# Reading a Charged Helical Face: Antibody Substitutions Against a DUF2493 Protein

An arginine stands out on the surface this antibody approaches: a positive charge on a helix, with greasy side chains for neighbors. It belongs to a DUF2493 domain-containing protein from Enterobacterales. The binder is an antibody Fv, with a heavy chain (HC) and a light chain (LC). All structures and binding effects described here are computed by a structure prediction model; none is a laboratory measurement.

Target sequence: MRVLICAGRFYADIHSVTRVLDLYHQSIAISVVIHGGHQSLGGVIEGWARENSAHVVRYPANWSLYGKYAEIRRNLFMLEDSQPELLLAFPGGEDTADCIKLARNAGIKVIEVEI

Starting antibody, HC then LC: VH: EVQLQQSGAELVRAGSSVKMSCKASGYTFTGANINWVKQRPGQGLEWIGYINPGNGNTKYNEKFKGKTTLTVDKSSSTAYMQLRSLTSEDSAVYFCARVLLPHVIGRFDYWGQGTTLTVSS VL: DISMTQGTSSLSARLGDRVTISCRASQDIEILVNWYQQKPDGTVSLLIYYMDELHSGVPSRFSGSGSGTDYSLTISTLEQEDIATYFCQQSWERPLTFGGGTKLEIK

Predicted structure:
Amino acid sequence: MRVLICAGRFYADIHSVTRVLDLYHQSIAISVVIHGGHQSLGGVIEGWARENSAHVVRYPANWSLYGKYAEIRRNLFMLEDSQPELLLAFPGGEDTADCIKLARNAGIKVIEVEI
Amino acid sequence: EVQLQQSGAELVRAGSSVKMSCKASGYTFTGANINWVKQRPGQGLEWIGYINPGNGNTKYNEKFKGKTTLTVDKSSSTAYMQLRSLTSEDSAVYFCARVLLPHVIGRFDYWGQGTTLTVSS
Amino acid sequence: DISMTQGTSSLSARLGDRVTISCRASQDIEILVNWYQQKPDGTVSLLIYYMDELHSGVPSRFSGSGSGTDYSLTISTLEQEDIATYFCQQSWERPLTFGGGTKLEIK
């Protein structure tokens, strides 16, 4: 299963992220973990992937090229290129909300994780 | 060459049903959603909905739920739209249009030529 | 539903003119706007997607711009074959919605 993870830039609850990934991995094996290069969670996500023999794909935003549109253009490319089967959305701001909306429009199953 | 070939013009009586077709060629039929769009004379375009040919899943504009049924026949690479309980408000040109599945955001990259529907009383 | 408004329903211009067609959304649609051309024979084709990305085979005289709620299609040098009706369309949320169209004529 290909899983996209999105969260706010300052979201740092590593236990919630790890717990939710473990839960879904037990149900259907996660083969690919996809994320946008979140500073706090990037290491946790990639560490979890290494421990569970899953691949990692990272999609950083290009601020120098796109300025204020960097995140929306990254989100569009990320969804089209990686084709996630599930979005796990953790608490976040406007970029996270946009990611959720775009994923739902694309017909991707979205789980919004409440803490 | 990608083509969406639509069925010919229809003249039908009010209260009846009509089923029009959209035959796809030049690409893998299950690699794209087929969308349908209504254009009344001298008016803009209205999105009706889409069907995923691979799994048969549909999404409808709420305005057209109950009026419209979308289906596919994978063996002939053909999508169908049925309109029921026809009124004069249904007189329009109807287009089918393709959205490639990697491009899951409504980008209609190829359009059929349109099917003209005229509903008589 | 997000309404898309093209304030000008008909526009006349001379060959070689720079032409700009405007489109306004009822809410912020983040660059998720596409532009279509409908020729007089009824043929519809995609010109621009995601505000400013040219579809394959579209001449470079076409360009798109905008932000938030306000978007534009520009033809830098109008040609005879550009006689058509132009529609904007948002893909930010369902139902997908179109502008009313702008008919472009050569005077």

Numbering runs sequentially along each chain. The arginine is target Arg73, and in the starting model LC Asp52 and Glu53 both form salt bridges with it. Nearby, target Ile72 and Leu76 offer hydrophobic surface, Glu80 a negative charge, and Lys101 another positive one. HC reaches the Glu80 side mostly through CDR-H3, while LC covers the rest.

## HC P102I with LC E30Q

What happens when a CDR-H3 proline becomes isoleucine and a CDR-L1 glutamate becomes its neutral counterpart, glutamine? Predicted affinity increases, and both substitutions carry forward into the parent sequence. HC Pro102 only grazes target Glu80 and Gln83, whereas Ile102 packs against Gln83 and adds a backbone hydrogen bond to it. LC Glu30 sits near target Glu94 and Asp98, all negatively charged; Gln30 makes only light contact with Ile72 and Asp98. Relief of that repulsion probably helps, though the pair is not separated here.

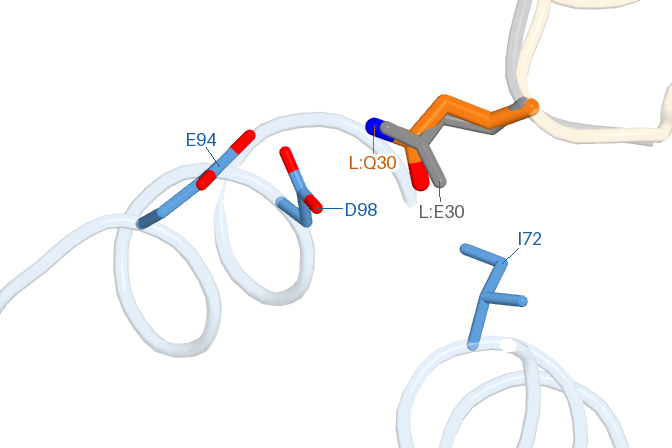
LC E30Q, with the old side chain in gray, the new one in orange, and target Ile72, Glu94 and Asp98 in blue. In every panel, a dashed line is a polar contact in that particular model; the text follows the consensus of the predictions, so the two can differ.

## LC Q30W with LC W92E

Can a tryptophan in CDR-L1 accompany the replacement of the CDR-L3 tryptophan by glutamate? The modelled interaction gets much weaker, so the parent sequence stays unchanged. Trp30 packs on target Tyr69, and Glu92 gains a salt bridge with Lys101. Against that, Trp92's packing on Asp98 and Lys101 disappears, as do LC Ile31's packing on Ile72 and the salt bridges from LC Glu53 and Glu93. A plausible reading is that glutamate supplies a suitable charge for Lys101 but not tryptophan's broad aromatic surface.

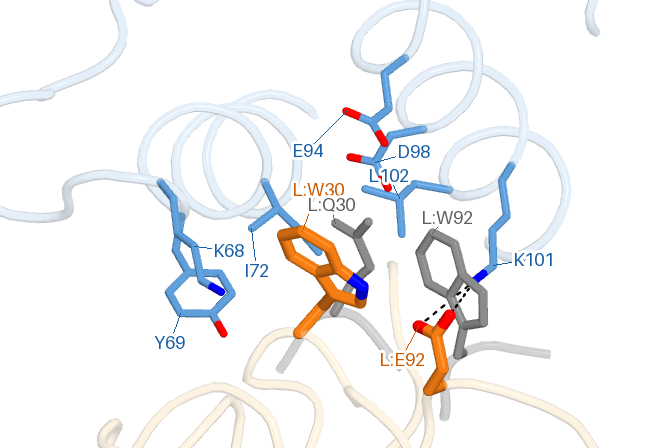
LC Q30W and W92E, shown with target residues including Tyr69, Ile72, Asp98 and Lys101.

## HC I105M with LC E53I

How does the model respond when a CDR-H3 isoleucine becomes the more flexible methionine and a CDR-L2 glutamate becomes isoleucine? Predicted affinity is essentially unchanged, and the parent sequence is kept. HC Met105 still packs on target Leu102 and adds Asn105. LC Ile53 loses Glu53's salt bridge with Arg73, as an uncharged side chain must, and LC Glu93 also loses its salt bridge with Lys101. New contacts in CDR-H3 may offset these losses, but the contacts do not settle the balance.

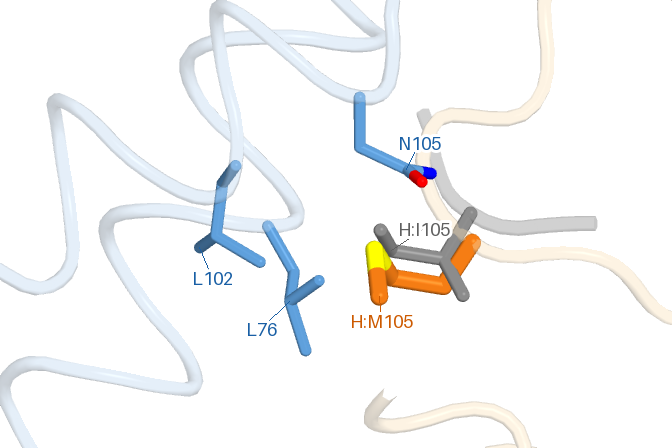
HC I105M beside target Leu76, Leu102 and Asn105.

## LC L32H with LC Y50F

What if the CDR-L1 leucine becomes histidine while the CDR-L2 tyrosine loses only its hydroxyl, becoming phenylalanine? This mutant shows a large decrease in predicted affinity, and neither substitution is kept. In the parent sequence, Leu32 packs on target Leu76, while Tyr50 packs on Leu76 and Glu80 and hydrogen-bonds to Glu80. The model does not settle on a reliable position for either new side chain, so the contacts cannot explain the drop or divide the blame.

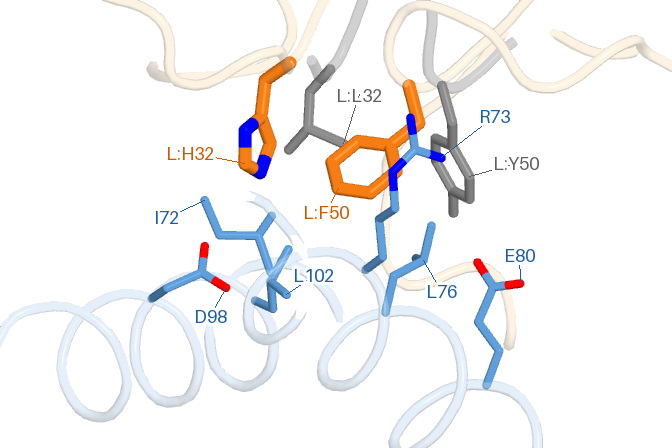
LC L32H and Y50F, shown with target residues including Ile72, Leu76 and Glu80.

## HC R107K with LC W92F

Does a CDR-H3 lysine serve in place of arginine when the CDR-L3 tryptophan becomes a smaller aromatic, phenylalanine? The modelled interaction weakens, and the parent sequence carries on. HC Arg107 forms a salt bridge with target Glu80; Lys107 has the same charge but finds no lasting contact. LC Phe92 keeps a backbone hydrogen bond, now to Lys101 rather than Asn105, yet loses the packing on Asp98 and Lys101. Its smaller ring may simply cover less surface.

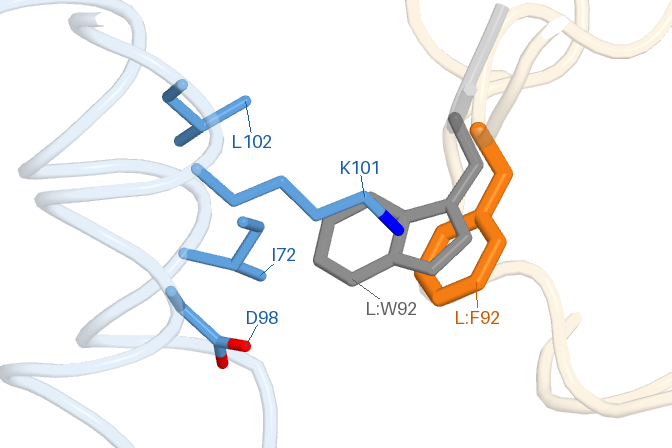
LC W92F beside target Ile72, Asp98, Lys101 and Leu102.

## HC R107P with LC D52E

What follows when the same CDR-H3 arginine becomes proline and the CDR-L2 aspartate grows by one carbon into glutamate? Predicted affinity decreases, and the mutant is set aside. LC Glu52 preserves the salt bridge with target Arg73 and even packs against it. HC Pro107 has no steady contact, and being uncharged it cannot replace the salt bridge to Glu80. That loss is a reasonable suspect, even though HC His103 gains a hydrogen bond to Glu80.

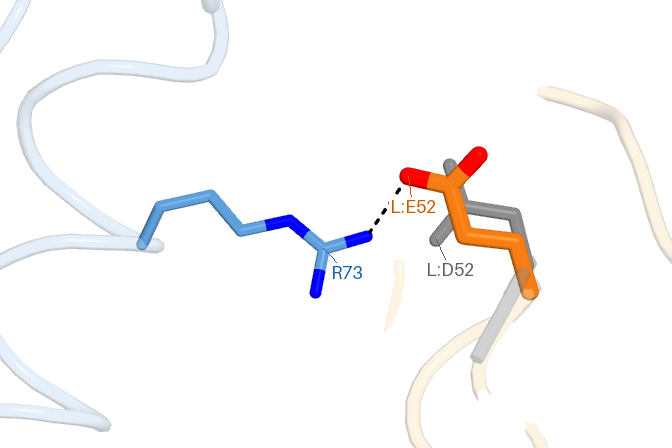
LC D52E beside target Arg73.

## HC R107K with LC W92I

With lysine again at HC 107, how does isoleucine fare in place of the CDR-L3 tryptophan? The modelled interaction becomes much weaker, and the parent sequence remains. Lys107 again misses target Glu80. LC Ile92 retains the backbone hydrogen bond to Asn105 but not the packing on Asp98 and Lys101. Because R107K is shared with the W92F mutant, whose decline is smaller, the comparison isolates position 92: phenylalanine is predicted to be better tolerated than isoleucine, perhaps because it is aromatic.

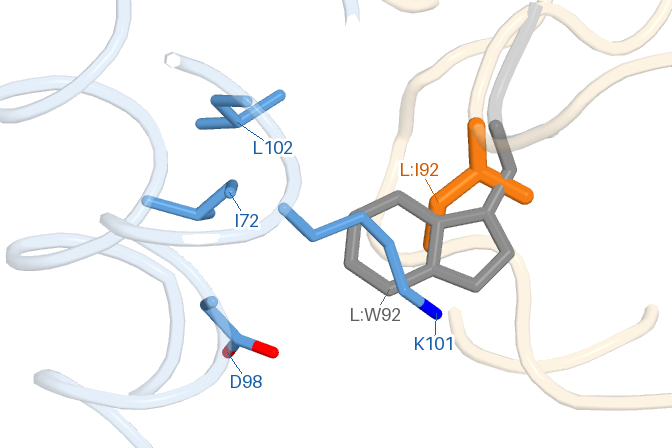
LC W92I beside target Ile72, Asp98, Lys101 and Leu102.

## HC V104G with LC E93D

What does the model make of trimming a CDR-H3 valine to glycine and shortening a CDR-L3 glutamate to aspartate? Predicted affinity increases, and both substitutions join the parent sequence. HC Val104 packs on target Leu79, Glu80 and Ala106, while Gly104 only skims Asn105 and Ala106. In return, HC His103 packs on and hydrogen-bonds to Glu80, and HC Ile105 packs on Asn105. LC Asp93 keeps the salt bridge with Lys101. Glycine's small size may give His103 more room, although the starting model shows that valine does not always exclude it from Glu80.

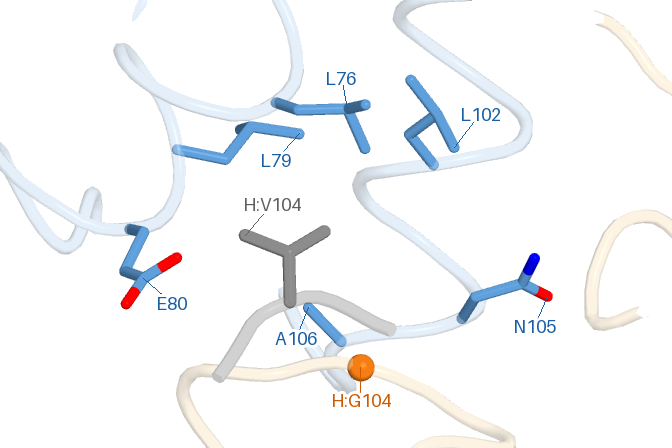
HC V104G, shown with target residues including Leu79, Glu80, Asn105 and Ala106.

## HC G104V with LC Q30L

What if valine returns to HC 104 while the CDR-L1 glutamine becomes hydrophobic leucine? The mutant has lower predicted affinity, so Gly104 and Gln30 stay. Val104 recovers its packing on target Leu79, Glu80 and Ala106, and LC Leu30 packs on Ile72. Meanwhile HC His103 loses both contacts with Glu80. More hydrophobic contact evidently does not guarantee a better prediction, but the two substitutions cannot be judged apart.

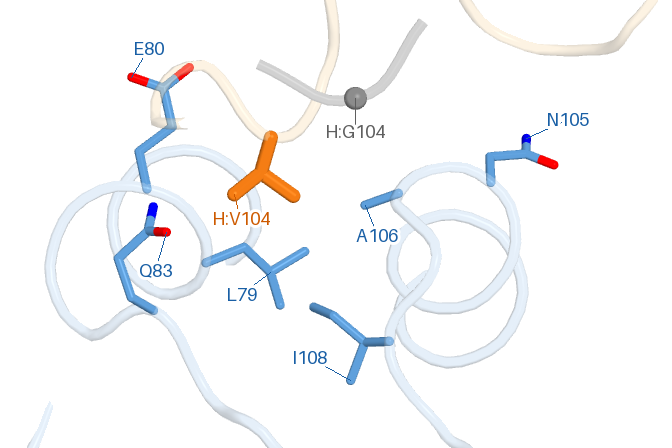
HC G104V, shown with target residues including Leu79, Glu80, Asn105 and Ala106.

## HC H103R with LC R94D

Can arginine replace the CDR-H3 histidine while the CDR-L3 arginine reverses its charge to aspartate? Predicted affinity falls sharply, and the parent sequence stands. HC Arg103 still packs on target Glu80 but loses His103's hydrogen bond. LC Asp94 finds no stable contact, giving up Arg94's hydrogen bond to Asn105. The shorter aspartate may not reach that partner, but the size of the fall cannot be assigned to either position.

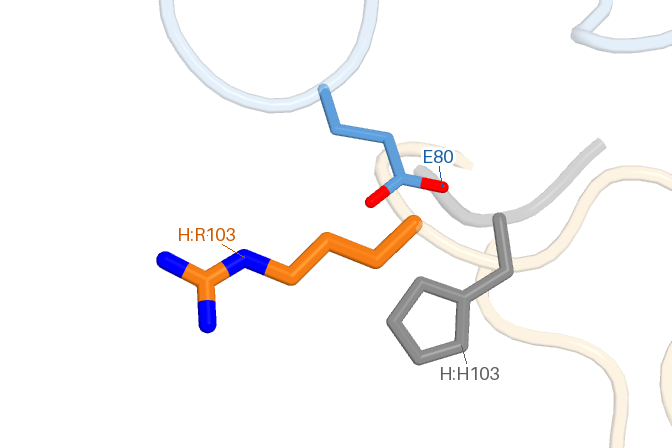
HC H103R beside target Glu80.

## LC I31T with LC D93Q

How does the interface respond when the CDR-L1 isoleucine becomes threonine and the CDR-L3 aspartate becomes neutral glutamine? The modelled interaction gets weaker, and neither substitution is retained. Ile31 packs on target Tyr69, Ile72 and Arg73; Thr31 keeps only Tyr69. Gln93 makes slight contact with Lys101 where Asp93 forms a salt bridge. Threonine's smaller, more polar side chain probably suits the hydrophobic patch less well.

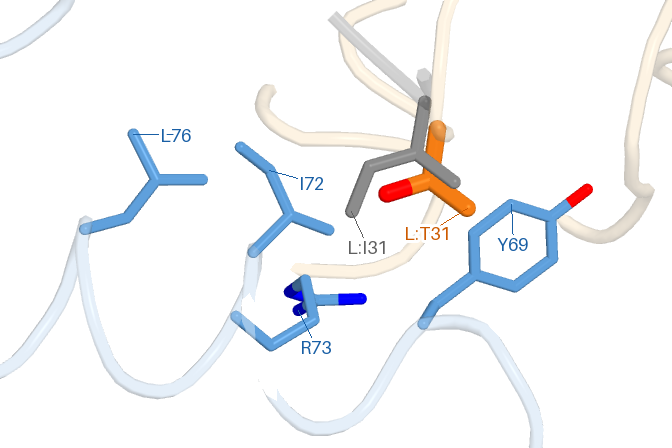
LC I31T beside target Tyr69, Ile72, Arg73 and Leu76.

## LC Y50K with LC D52N

What happens when two CDR-L2 positions change together, tyrosine to lysine and aspartate to asparagine? Predicted affinity goes down, leaving the parent sequence in place. Lys50 still packs on target Leu76 and adds a backbone hydrogen bond to Arg73. Asn52 holds Arg73 by a hydrogen bond instead of a salt bridge. The pair makes the surface facing Arg73 more positive, which likely disfavors binding.

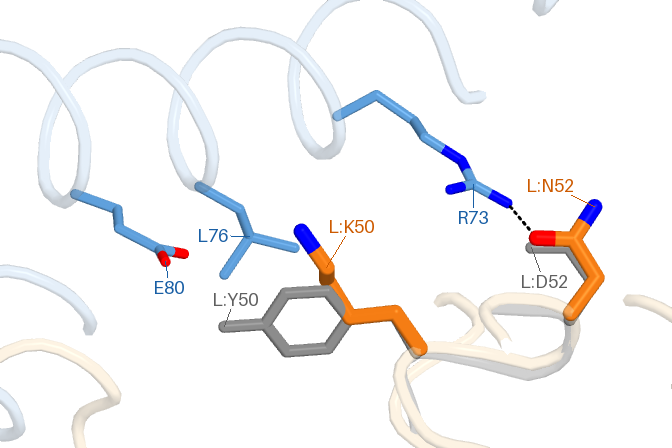
LC Y50K and D52N beside target Arg73, Leu76 and Glu80.

## HC L101I with LC D52F

Is a rearranged aliphatic side chain in CDR-H3 compatible with phenylalanine at the CDR-L2 aspartate? This mutant is predicted to bind less strongly, and the parent sequence persists. HC Leu101 and Ile101 both touch the target only lightly, around Ala106. LC Phe52 packs on Arg73 but, lacking charge, cannot form Asp52's salt bridge. LC Glu53's salt bridge with Arg73 and LC Arg94's hydrogen bond to Asn105 vanish too.

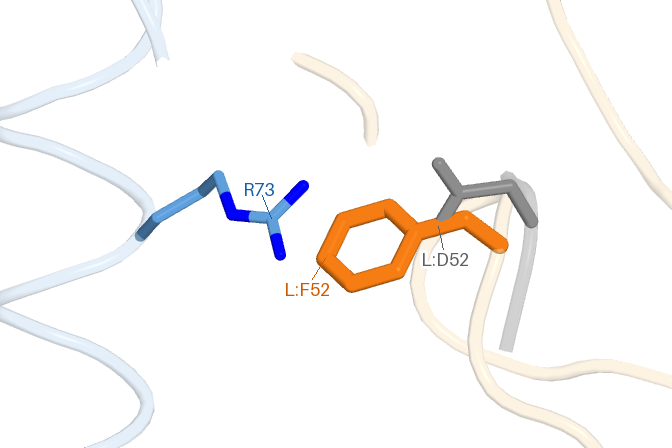
LC D52F beside target Arg73.

## LC L32H with LC Y50I

With histidine once more at LC 32, what does isoleucine do at LC 50? The modelled interaction weakens greatly, and both substitutions are dropped. His32 keeps packing on target Ile72 but not Leu76; Ile50 still packs on Leu76. HC Arg107 also loses its salt bridge with Glu80. Histidine is more polar than leucine, a likely poor match for this hydrophobic spot, though position 50 changes as well.

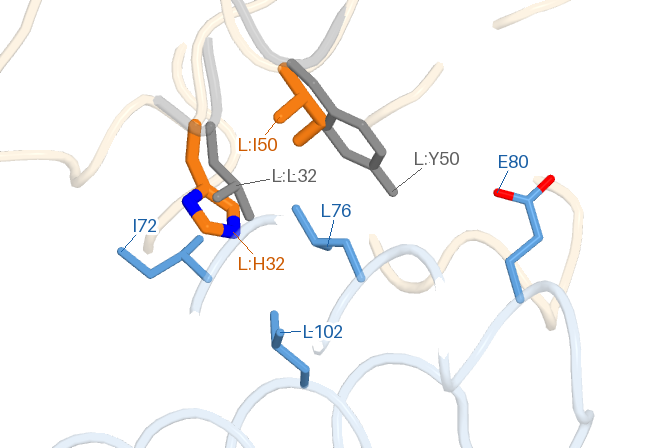
LC L32H and Y50I beside target Ile72, Leu76, Glu80 and Leu102.

## LC D93Y with LC R94K

What do neighboring CDR-L3 changes do, aspartate to tyrosine and arginine to lysine? Predicted affinity holds roughly steady, and the parent sequence is not replaced. Tyr93 has no lasting contact, so the salt bridge with target Lys101 is gone, and Lys94 only brushes Asn105. LC Trp92, however, now packs on Ile72, Asp98 and Leu102, which may compensate.

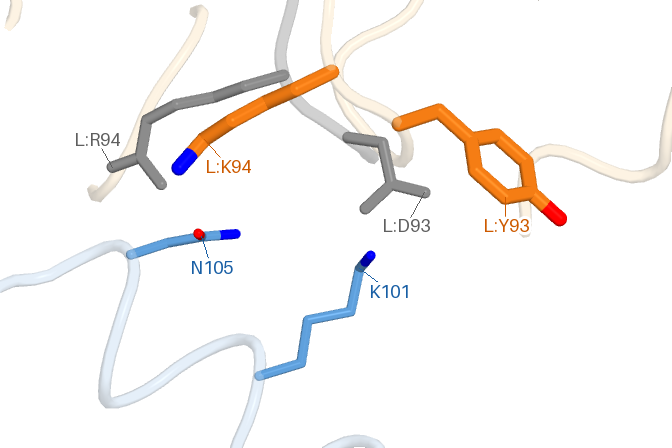
LC D93Y and R94K beside target Lys101 and Asn105.

## The Resulting Design

The best design overall combines HC P102I and V104G with LC E30Q and E93D. Its predicted affinity is far higher than that of the starting antibody, and the model is moderately confident in the interface.

Final antibody, HC then LC: VH: EVQLQQSGAELVRAGSSVKMSCKASGYTFTGANINWVKQRPGQGLEWIGYINPGNGNTKYNEKFKGKTTLTVDKSSSTAYMQLRSLTSEDSAVYFCARVLLIHGIGRFDYWGQGTTLTVSS VL: DISMTQGTSSLSARLGDRVTISCRASQDIQILVNWYQQKPDGTVSLLIYYMDELHSGVPSRFSGSGSGTDYSLTISTLEQEDIATYFCQQSWDRPLTFGGGTKLEIK

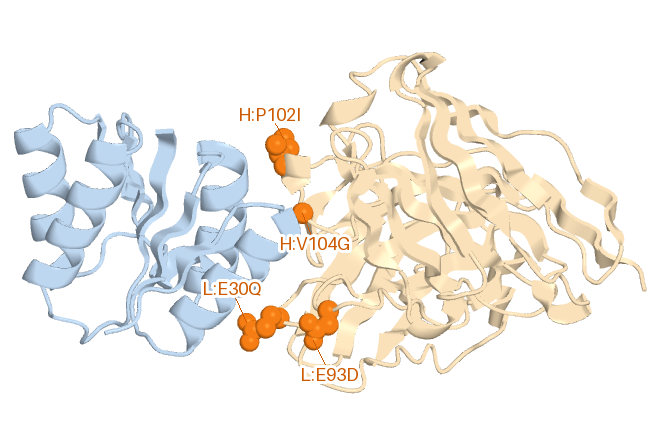
The whole final complex, with the target in pale blue, the binder in pale orange, and side chains that differ from the start as orange spheres.

## What This Target Wants From a Binder

The predictions favor an acidic LC CDR-L2 facing target Arg73. Asp52 is the safer choice, since its glutamate, asparagine and phenylalanine replacements all appear in weaker mutants, though always with a partner. Glu53 looks more negotiable: its isoleucine mutant holds level.

Around target Ile72 and Leu76, they favor hydrophobic Ile31 and Leu32 and aromatic Tyr50 in LC. Histidine at 32 is best avoided, as both mutants carrying it fall far, but position 50 changes each time. At LC 92, tryptophan is favored; glutamate and isoleucine accompany large losses, phenylalanine a smaller one.

Toward target Glu80, HC Arg107 is favored over lysine or proline, and His103 over arginine, again with paired changes clouding the verdict. Glycine at HC 104 appears in the better design despite making fewer contacts of its own.

At LC 30, neutral glutamine is favored over a glutamate placed near target acids. An acid at LC 93 can pair with Lys101, but the level result with tyrosine suggests it is not essential. At LC 94, a positive side chain looks safer than aspartate. The broader lesson is to match charge and hydrophobic surface, and not to judge a substitution by its contact gains alone.